# Mutating a minibinder against a DPANN histidine kinase

The binder covers a largely helical surface of a histidine kinase from the DPANN group, where isoleucines and a phenylalanine lie among charged residues. The target sequence may represent one domain of the protein.

Target: MADAYKVGDIMVRDVLTVEPHTKLLDCAKKMAEKKVGCLVIVIDDQVKGMLTEQDLARKVVAQEIDAASTPVSEIMSVSITTIEPERDIRDAIQLMGANEIKHLPVLVEGKLAGIITFKDIIKIEPALIELLSFKSAN

Starting binder, 77 residues: QEYFSEDQIELLQDIYYLAMRMLRKEYIEAVEEGDEEAEELLELARFINRAYENAKENPTPEGFKAFLEAALYFIDQ

Predicted starting complex, target first:
């Protein structure tokens, strides 16, 4: 297909962000309120790290870390794989697989522009399949 | 007749391999922790694999939808 989806076509532009000193409890509350599975830590739109719900369960709760007093910078992942919006979504899938991650911040000229997730990619395919199978019965 | 382009089939295959790779990682972690979830992950892996293989042999929207919904269920766990 000549019109493959691009990262920019699927990415979520309203990314939940926090600064490095934000407490883990506030991060958890923000994720719950926004109903998202991750957030991105930024300084001046530059990505410094990421935190996922899985990180909260495994690195915070399971380790009995005090979420109210501990800043996200102590727990966040700092080796962040990113992608550009003009890349094919298959490139995003390959990066997710190679790095064993489900979330990729999307950068434009080094600044955070969005986030693409495996969940969003999966959701788009069912809708695309249904559209392609639609018959012009009427 | 043919519902999917070659590019779409390749994308579905990429999604399958990513889901199974992530599931394998979670399974290994569950076994190491002695977590009862390990058996549930195995059952889910078998279901996803069966749904994908069935869809590959008879590529229909319903078949691949079932596979994608199972993969999404895993991701949401």
């Amino acid at each position: 297909m000549a019109d493959a989806y691009k990262v920019g076509d699927i990415m979520v532009r309203d990314v939940l962000t926090v600064e490095p000193h934000t407490k883990l409890l506030d991060c958890a509350k923000k994720m719950a309120e926004k109903k998202v599975g991750c957030l991105v830590i930024v300084i001046d739109d530059q990505v410094k790290g990421m935190l996922t719900e899985q990180d909260l369960a495994r690195k915070v709760v399971a380790q009995e870390i005090d979420a109210a007093s501990t800043p996200v910078s102590e727990i966040m992942s700092v080796s962040i794989t990113t992608i550009e919006p003009e890349r094919d979504i298959r490139d995003a899938i390959q990066l997710m697989g190679a790095n064993e991650i489900k979330h990729l911040p999307v950068l434009v000229e080094g600044k955070l522009a969005g986030i693409i997730t495996f969940k969003d990619i999966i959701k788009i395919e069912p809708a695309l399949i249904e559209l392609l199978s639609f018959k012009s019965a009427n | 007749q043919e519902y999917f382009s070659e590019d779409q089939i390749e994308l579905l295959q990429d999604i399958y391999y990513l889901a199974m790779r992530m599931l394998r990682k979670e399974y290994i972690e569950a076994v190491e922790e002695g977590d009862e979830e390990a058996e549930e992950l195995l059952e889910l892996a078998r279901f996803i694999n069966r749904a994908y293989e069935n869809a590959k042999e008879n590529p229909t929207p319903e078949g691949f939808k079932a596979f994608l919904e199972a993969a999404l269920y895993f991701i949401d766990q």

Helix 1 of the binder runs across target R90, I93, F118 and K102, while helix 3 lies along K119, I122, K123 and P126. All structures and outcomes here are computed from models of the interface, and none is measured. Each variant mutates the incumbent, the best binder so far, and is compared with it.

## E10D and L68M

Binder E10 forms a salt bridge with target R90, and L68 rests against target E125 and P126. With a shorter acid and a more flexible hydrophobic residue in their places, predicted binding is weaker. The variant has no reliable placement on the target, so its contacts cannot explain the loss.

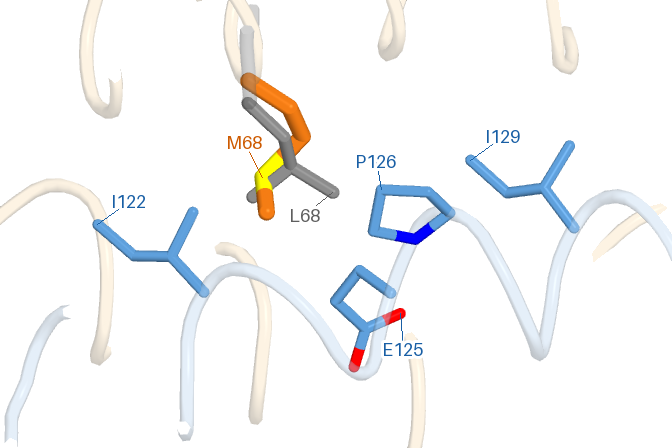
L68M near target I122, E125, P126 and I129, with the old side chain gray, the new one orange and target residues blue. Dashes in these pictures mark polar contacts in a single prediction; the description keeps to bonds found in a majority of the models.

## I15Y and L18I

Both positions lie in helix 1 and touch target F118; I15 also meets target I121, and L18 meets I93 and M96. Predicted affinity is lower, and the binding mode is uncertain. A bulky ring or a β-branched side chain may fit this hydrophobic patch poorly.

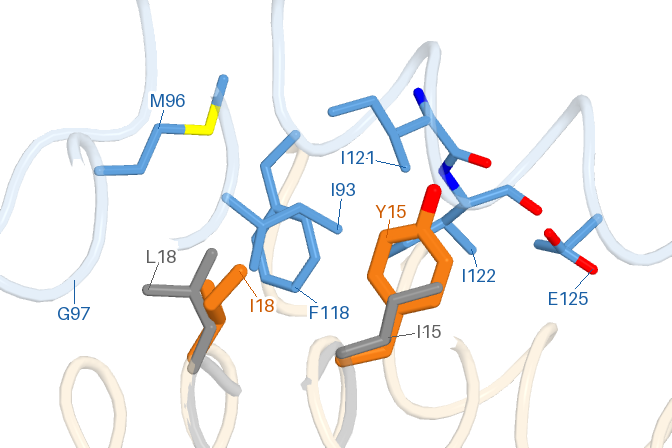
I15Y and L18I overlaid on the incumbent's pose, near target I93, M96, F118 and I121.

## F4R and S5A

In the binder's N-terminal loop, F4 contacts target I129, while S5 has no consistent partner. The pair weakens predicted binding and leaves the pose unresolved. Replacing an aromatic ring with a charge beside an isoleucine is a plausible cost.

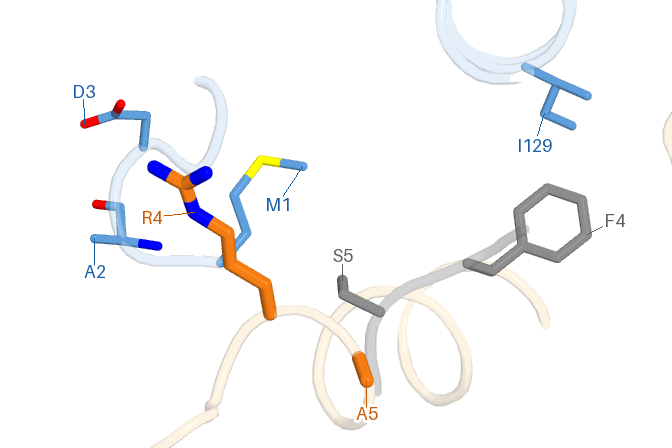
F4R and S5A overlaid on the incumbent's pose, near target M1, A2, D3 and I129.

## L11M and D14Q

Binder L11 lies against target I89, R90 and E125, and D14 pairs with R90 while touching I93. Predicted affinity falls, with no dependable pose. Glutamine cannot form the salt bridge, which may matter, although methionine could also disturb the packing.

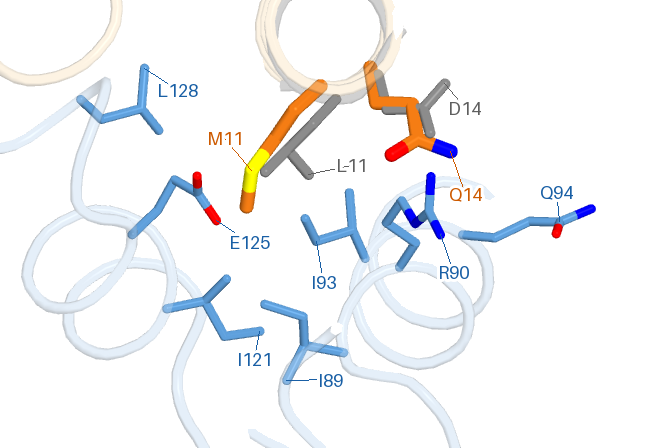
L11M and D14Q near target I89, R90, I93 and E125.

## E10Y and L18E

These mutations replace an acid paired with target R90 and a leucine touching target I93, M96 and F118. The variant is predicted to bind more weakly, and its orientation is unclear. A carboxylate at position 18 would face nonpolar neighbors that offer little compensation for lost water.

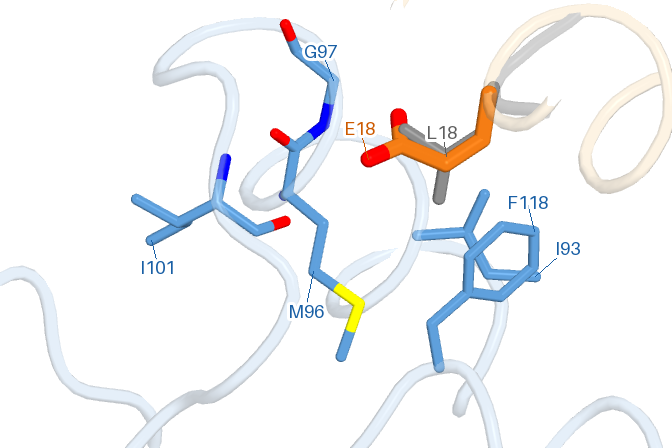
L18E overlaid on the incumbent's pose, near target I93, M96 and F118.

## L12Y and M22I

In helix 1, L12 only grazes target E125, and M22 sits against target K102 and F118. Predicted binding is stronger, and this variant becomes the incumbent.

Y12 hydrogen-bonds to target E125 and packs against it and I129, while I22 keeps the methionine's partners. Binder R21 gains a salt bridge to target E100 as K25 loses one, and binder D14 and I15 lose contact with I93 and I121, respectively. The tyrosine's reach and hydroxyl offer a likely explanation, though neither mutation is tested alone.

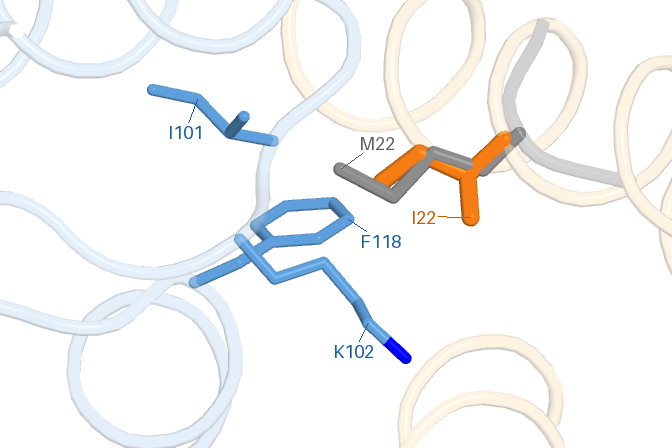
M22I beside target I101, K102 and F118.

## L11Q and I22T

Binder L11 contacts target I89, R90 and E125, and the newly installed I22 contacts K102 and F118. Making both polar lowers predicted affinity sharply. No trustworthy pose emerges, but the result is consistent with a need for nonpolar packing at one or both sites.

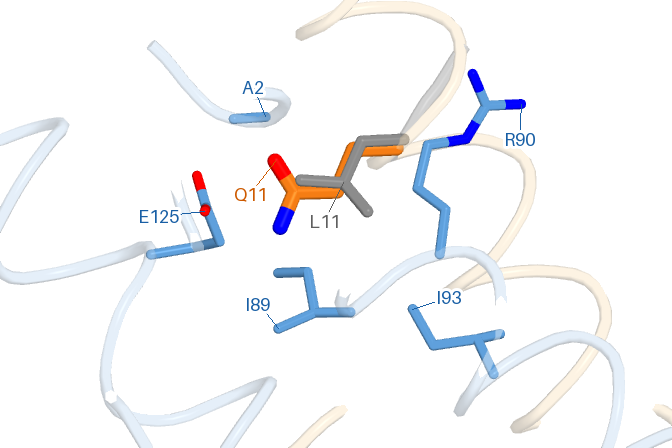
L11Q overlaid on the incumbent's pose, near target I89, R90, I93 and E125.

## Y3L and R21Y

Binder Y3 brushes target L132. R21, in helix 1, hydrogen-bonds to the backbone of target G97 and pairs with E100. Predicted binding is much weaker, and the placement is uncertain. Tyrosine cannot reproduce arginine's charge and multiple hydrogen-bond donors, making R21Y the likelier cause.

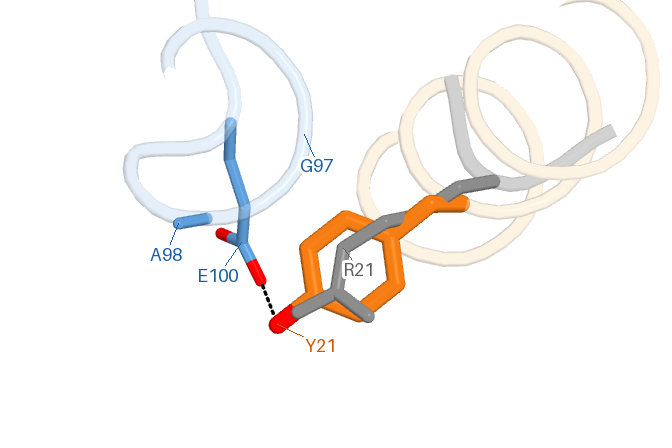
R21Y near target G97, A98 and E100.

## L72Y and I75V

In helix 3, L72 touches target I122 and K123, and I75 touches F118, K119 and I122. Predicted affinity is essentially unchanged, so the incumbent stays. Y72 adds contact with target K119, and V75 retains all three partners. Both positions appear to tolerate a size change that preserves nonpolar packing, although opposing effects could cancel.

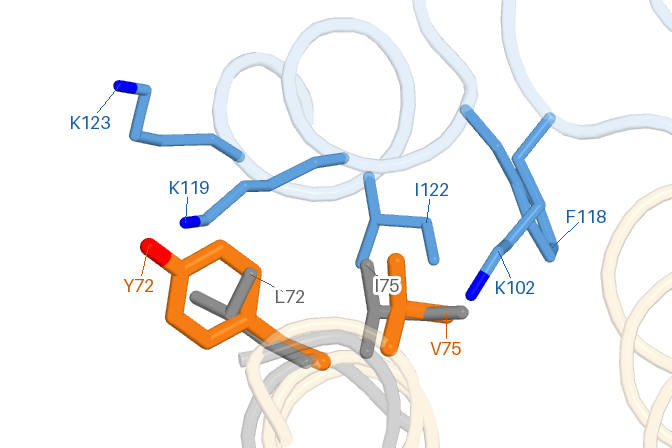
L72Y and I75V near target F118, K119, I122 and K123.

## R21S and N58D

Binder R21 engages target G97 and E100, whereas binder N58 sits in a loop without a regular target contact. Predicted binding weakens. Neither new residue holds a contact with the target. Serine is probably too short to replace the arginine's interactions, which fits the result with R21Y.

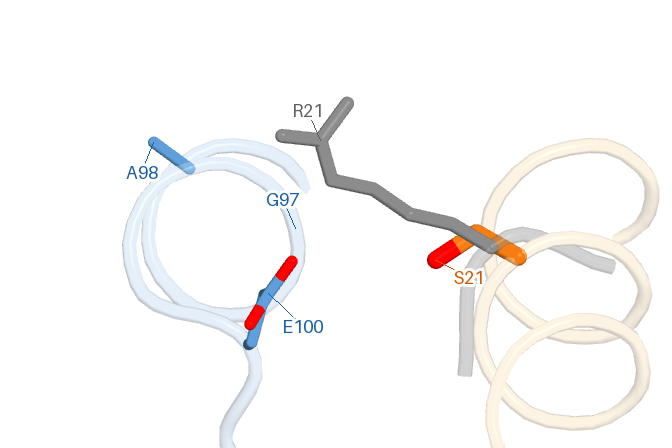
R21S near target G97, A98 and E100.

## I15E and K25E

Along helix 1, I15 rests on target F118 and K25 on target E100. The two glutamates give far lower predicted affinity and no well-defined pose. In the incumbent's geometry, one would bring charge into the hydrophobic patch and the other would face a like charge, so either could be responsible.

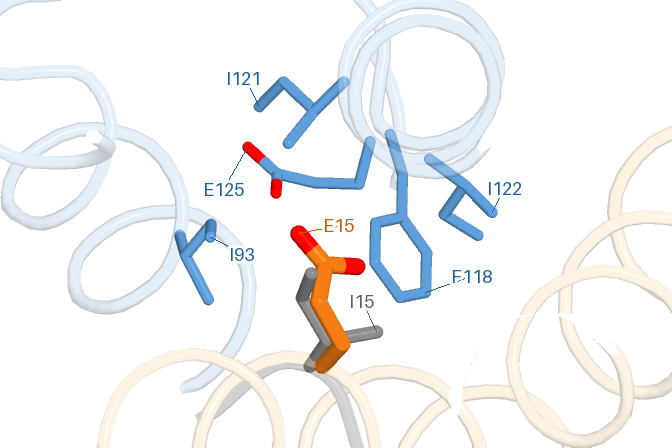
I15E overlaid on the incumbent's pose, near target I93, F118, I121 and I122.

## Y12M and A19M

Binder Y12 hydrogen-bonds to target E125 and touches I129, while A19 lies against F118. Predicted binding is weaker with methionine at both sites.

M12 finds no lasting partner, and M19 still touches target F118. The binder shifts: I22 leaves F118 and gains E100, and binder K65 loses a salt bridge to target E130. The missing hydroxyl and added bulk at position 19 may both contribute.

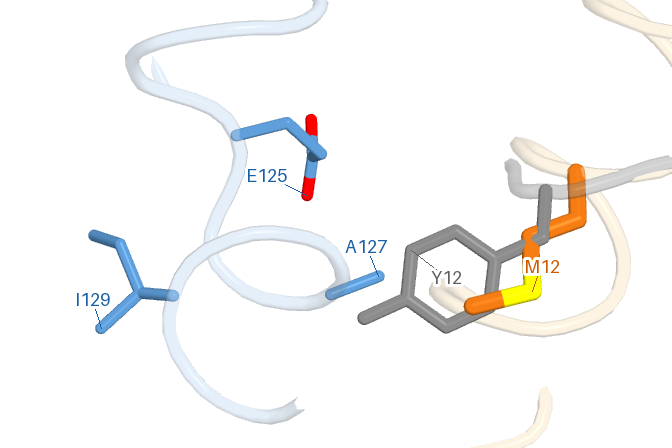
Y12M near target E125, A127 and I129.

## L68V and D76E

In helix 3, L68 contacts target E125 and P126, and D76 forms a salt bridge with K119. Although both mutations are conservative, predicted affinity drops. The pose is too uncertain to show whether the shorter valine or the longer acid is responsible.

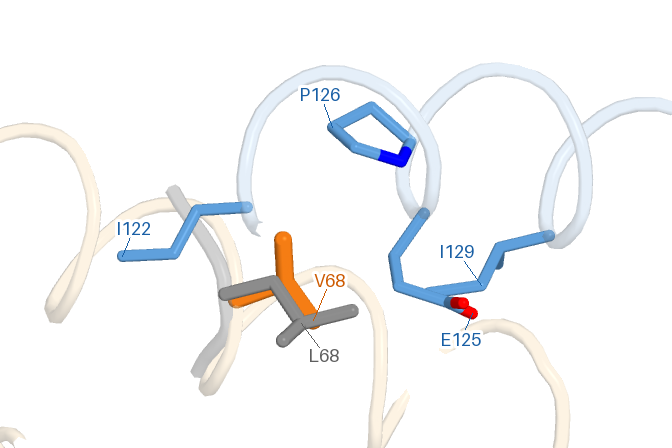
L68V near target I122, E125, P126 and I129.

## L68V and I75E

The same mutation of L68, which touches target E125 and P126, now accompanies an acid in place of I75, which touches F118, K119 and I122. This combination also has weaker predicted binding.

V68 keeps only target P126. E75 forms a salt bridge with target K102 and retains K119, but loses F118 and I122. Smaller contact changes occur elsewhere. The new ion pair apparently does not repay the packing lost at the two sites.

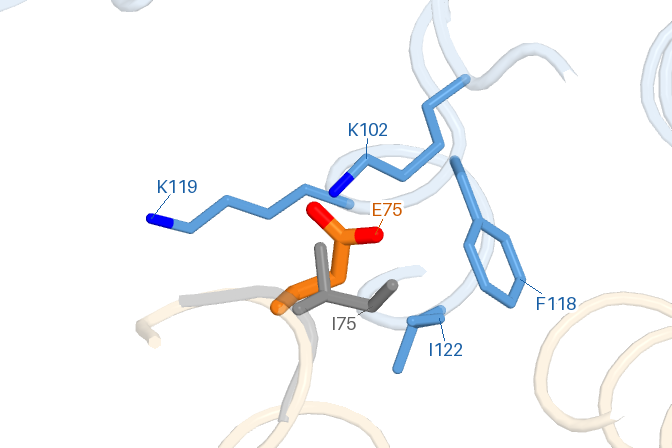
I75E near target K102, F118, K119 and I122.

## E26D and K65G

E26 in helix 1 pairs with target K102, while K65 in helix 3 touches target I129 and pairs with E130. Predicted affinity is higher, and both mutations enter the incumbent.

D26 switches partners, hydrogen-bonding to target Q54 and pairing with R58. G65 makes only faint contact with target A127, L128 and L131. Binder F4, I15 and P61 gain contacts with A127, I122 and E130, respectively, while L11, Y12 and P61 lose E125, I129 and S133. Removing the lysine may let this end of the target settle differently, but the acid's new partners could matter as much.

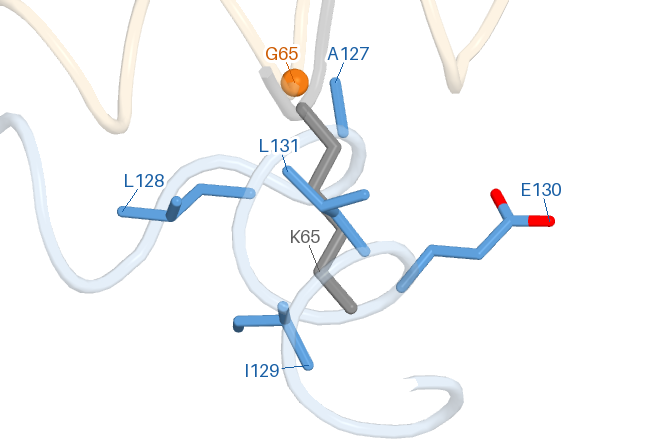
K65G near target A127, L128, I129, E130 and L131.

## E10S and L18A

Binder E10 still pairs with target R90, and L18 still contacts I93, M96 and F118. With both side chains shortened, predicted binding is much stronger, and the variant takes over as incumbent.

S10 only skims target R90, and A18 keeps just F118. However, binder I15 gains target I93, R21 gains a hydrogen bond to the A98 backbone, and I22 gains E100. Alanine may let helix 1 seat more closely, which the larger isoleucine and glutamate tried at position 18 would not allow. The mutations are not separated, but the E10 salt bridge is dispensable in this combination.

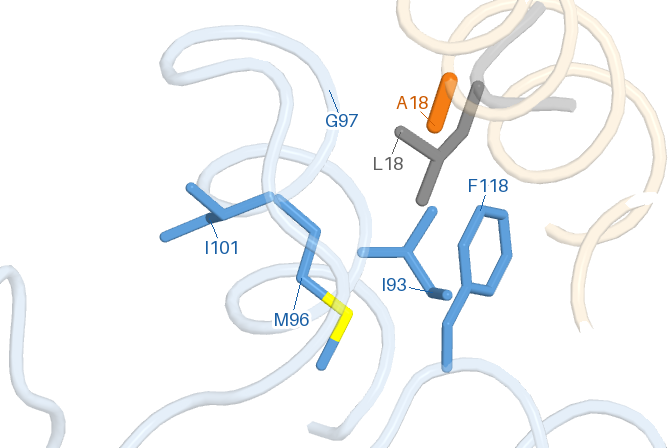
L18A near target I93, M96, G97 and F118.

## F64L and L72Q

In helix 3, F64 lightly touches target A127, and L72 lies against K119 and K123. Predicted affinity falls steeply, and the incumbent is retained.

L64 keeps the same marginal contact, while Q72 leaves both lysines for target I122. Since the variant with Y72 holds its predicted affinity, position 72 may need a broad nonpolar surface against the lysine stems. F64L could also disturb the binder's own packing, which these contacts would not reveal.

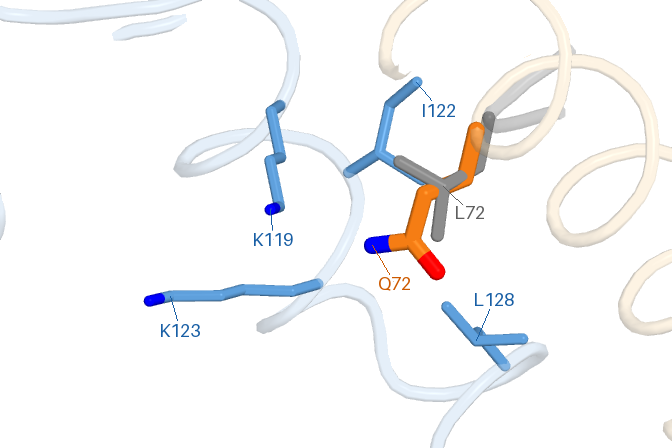
L72Q near target K119, I122, K123 and L128.

## The final design

The best design overall is the E10S and L18A variant, which also carries L12Y, M22I, E26D and K65G. Its predicted binding is much stronger than that of the starting binder, and its interface is modelled with confidence.

Final binder: QEYFSEDQISLYQDIYYAAMRILRKDYIEAVEEGDEEAEELLELARFINRAYENAKENPTPEGFGAFLEAALYFIDQ

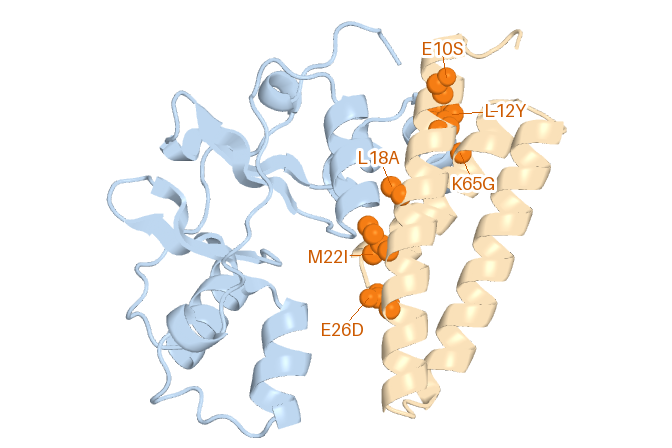
The final complex, with the target pale blue, the binder pale orange and side chains that differ from the start as orange spheres.

## What the target wants from a binder

The predictions favor compact nonpolar side chains around target F118: isoleucines at binder positions 15 and 22, alanines at 18 and 19, and isoleucine or valine at 75. Nearby, they favor leucine at 11 against target R90, leucine at 68 against I122, E125 and L128, and leucine or tyrosine at 72 against K119 and K123.

Polar contacts surround this core. Binder R21 reaches target E100 and the G97 and A98 backbone, and Y12 hydrogen-bonds to E125. Binder acids meet the target's basic residues: D14 pairs with R90, D26 and E29 with R58, E69 with K135, and D76 with K119. Small residues at 10 and 65 accompany gains in predicted affinity, even at the cost of salt bridges.

The predictions argue against acids at 15, 18 and 75, added bulk at 15 and 19, small or amide-bearing polar replacements at 11, 22 and 72, and replacing R21 or shortening L68. Because the mutations come in pairs, each single-position preference remains an inference.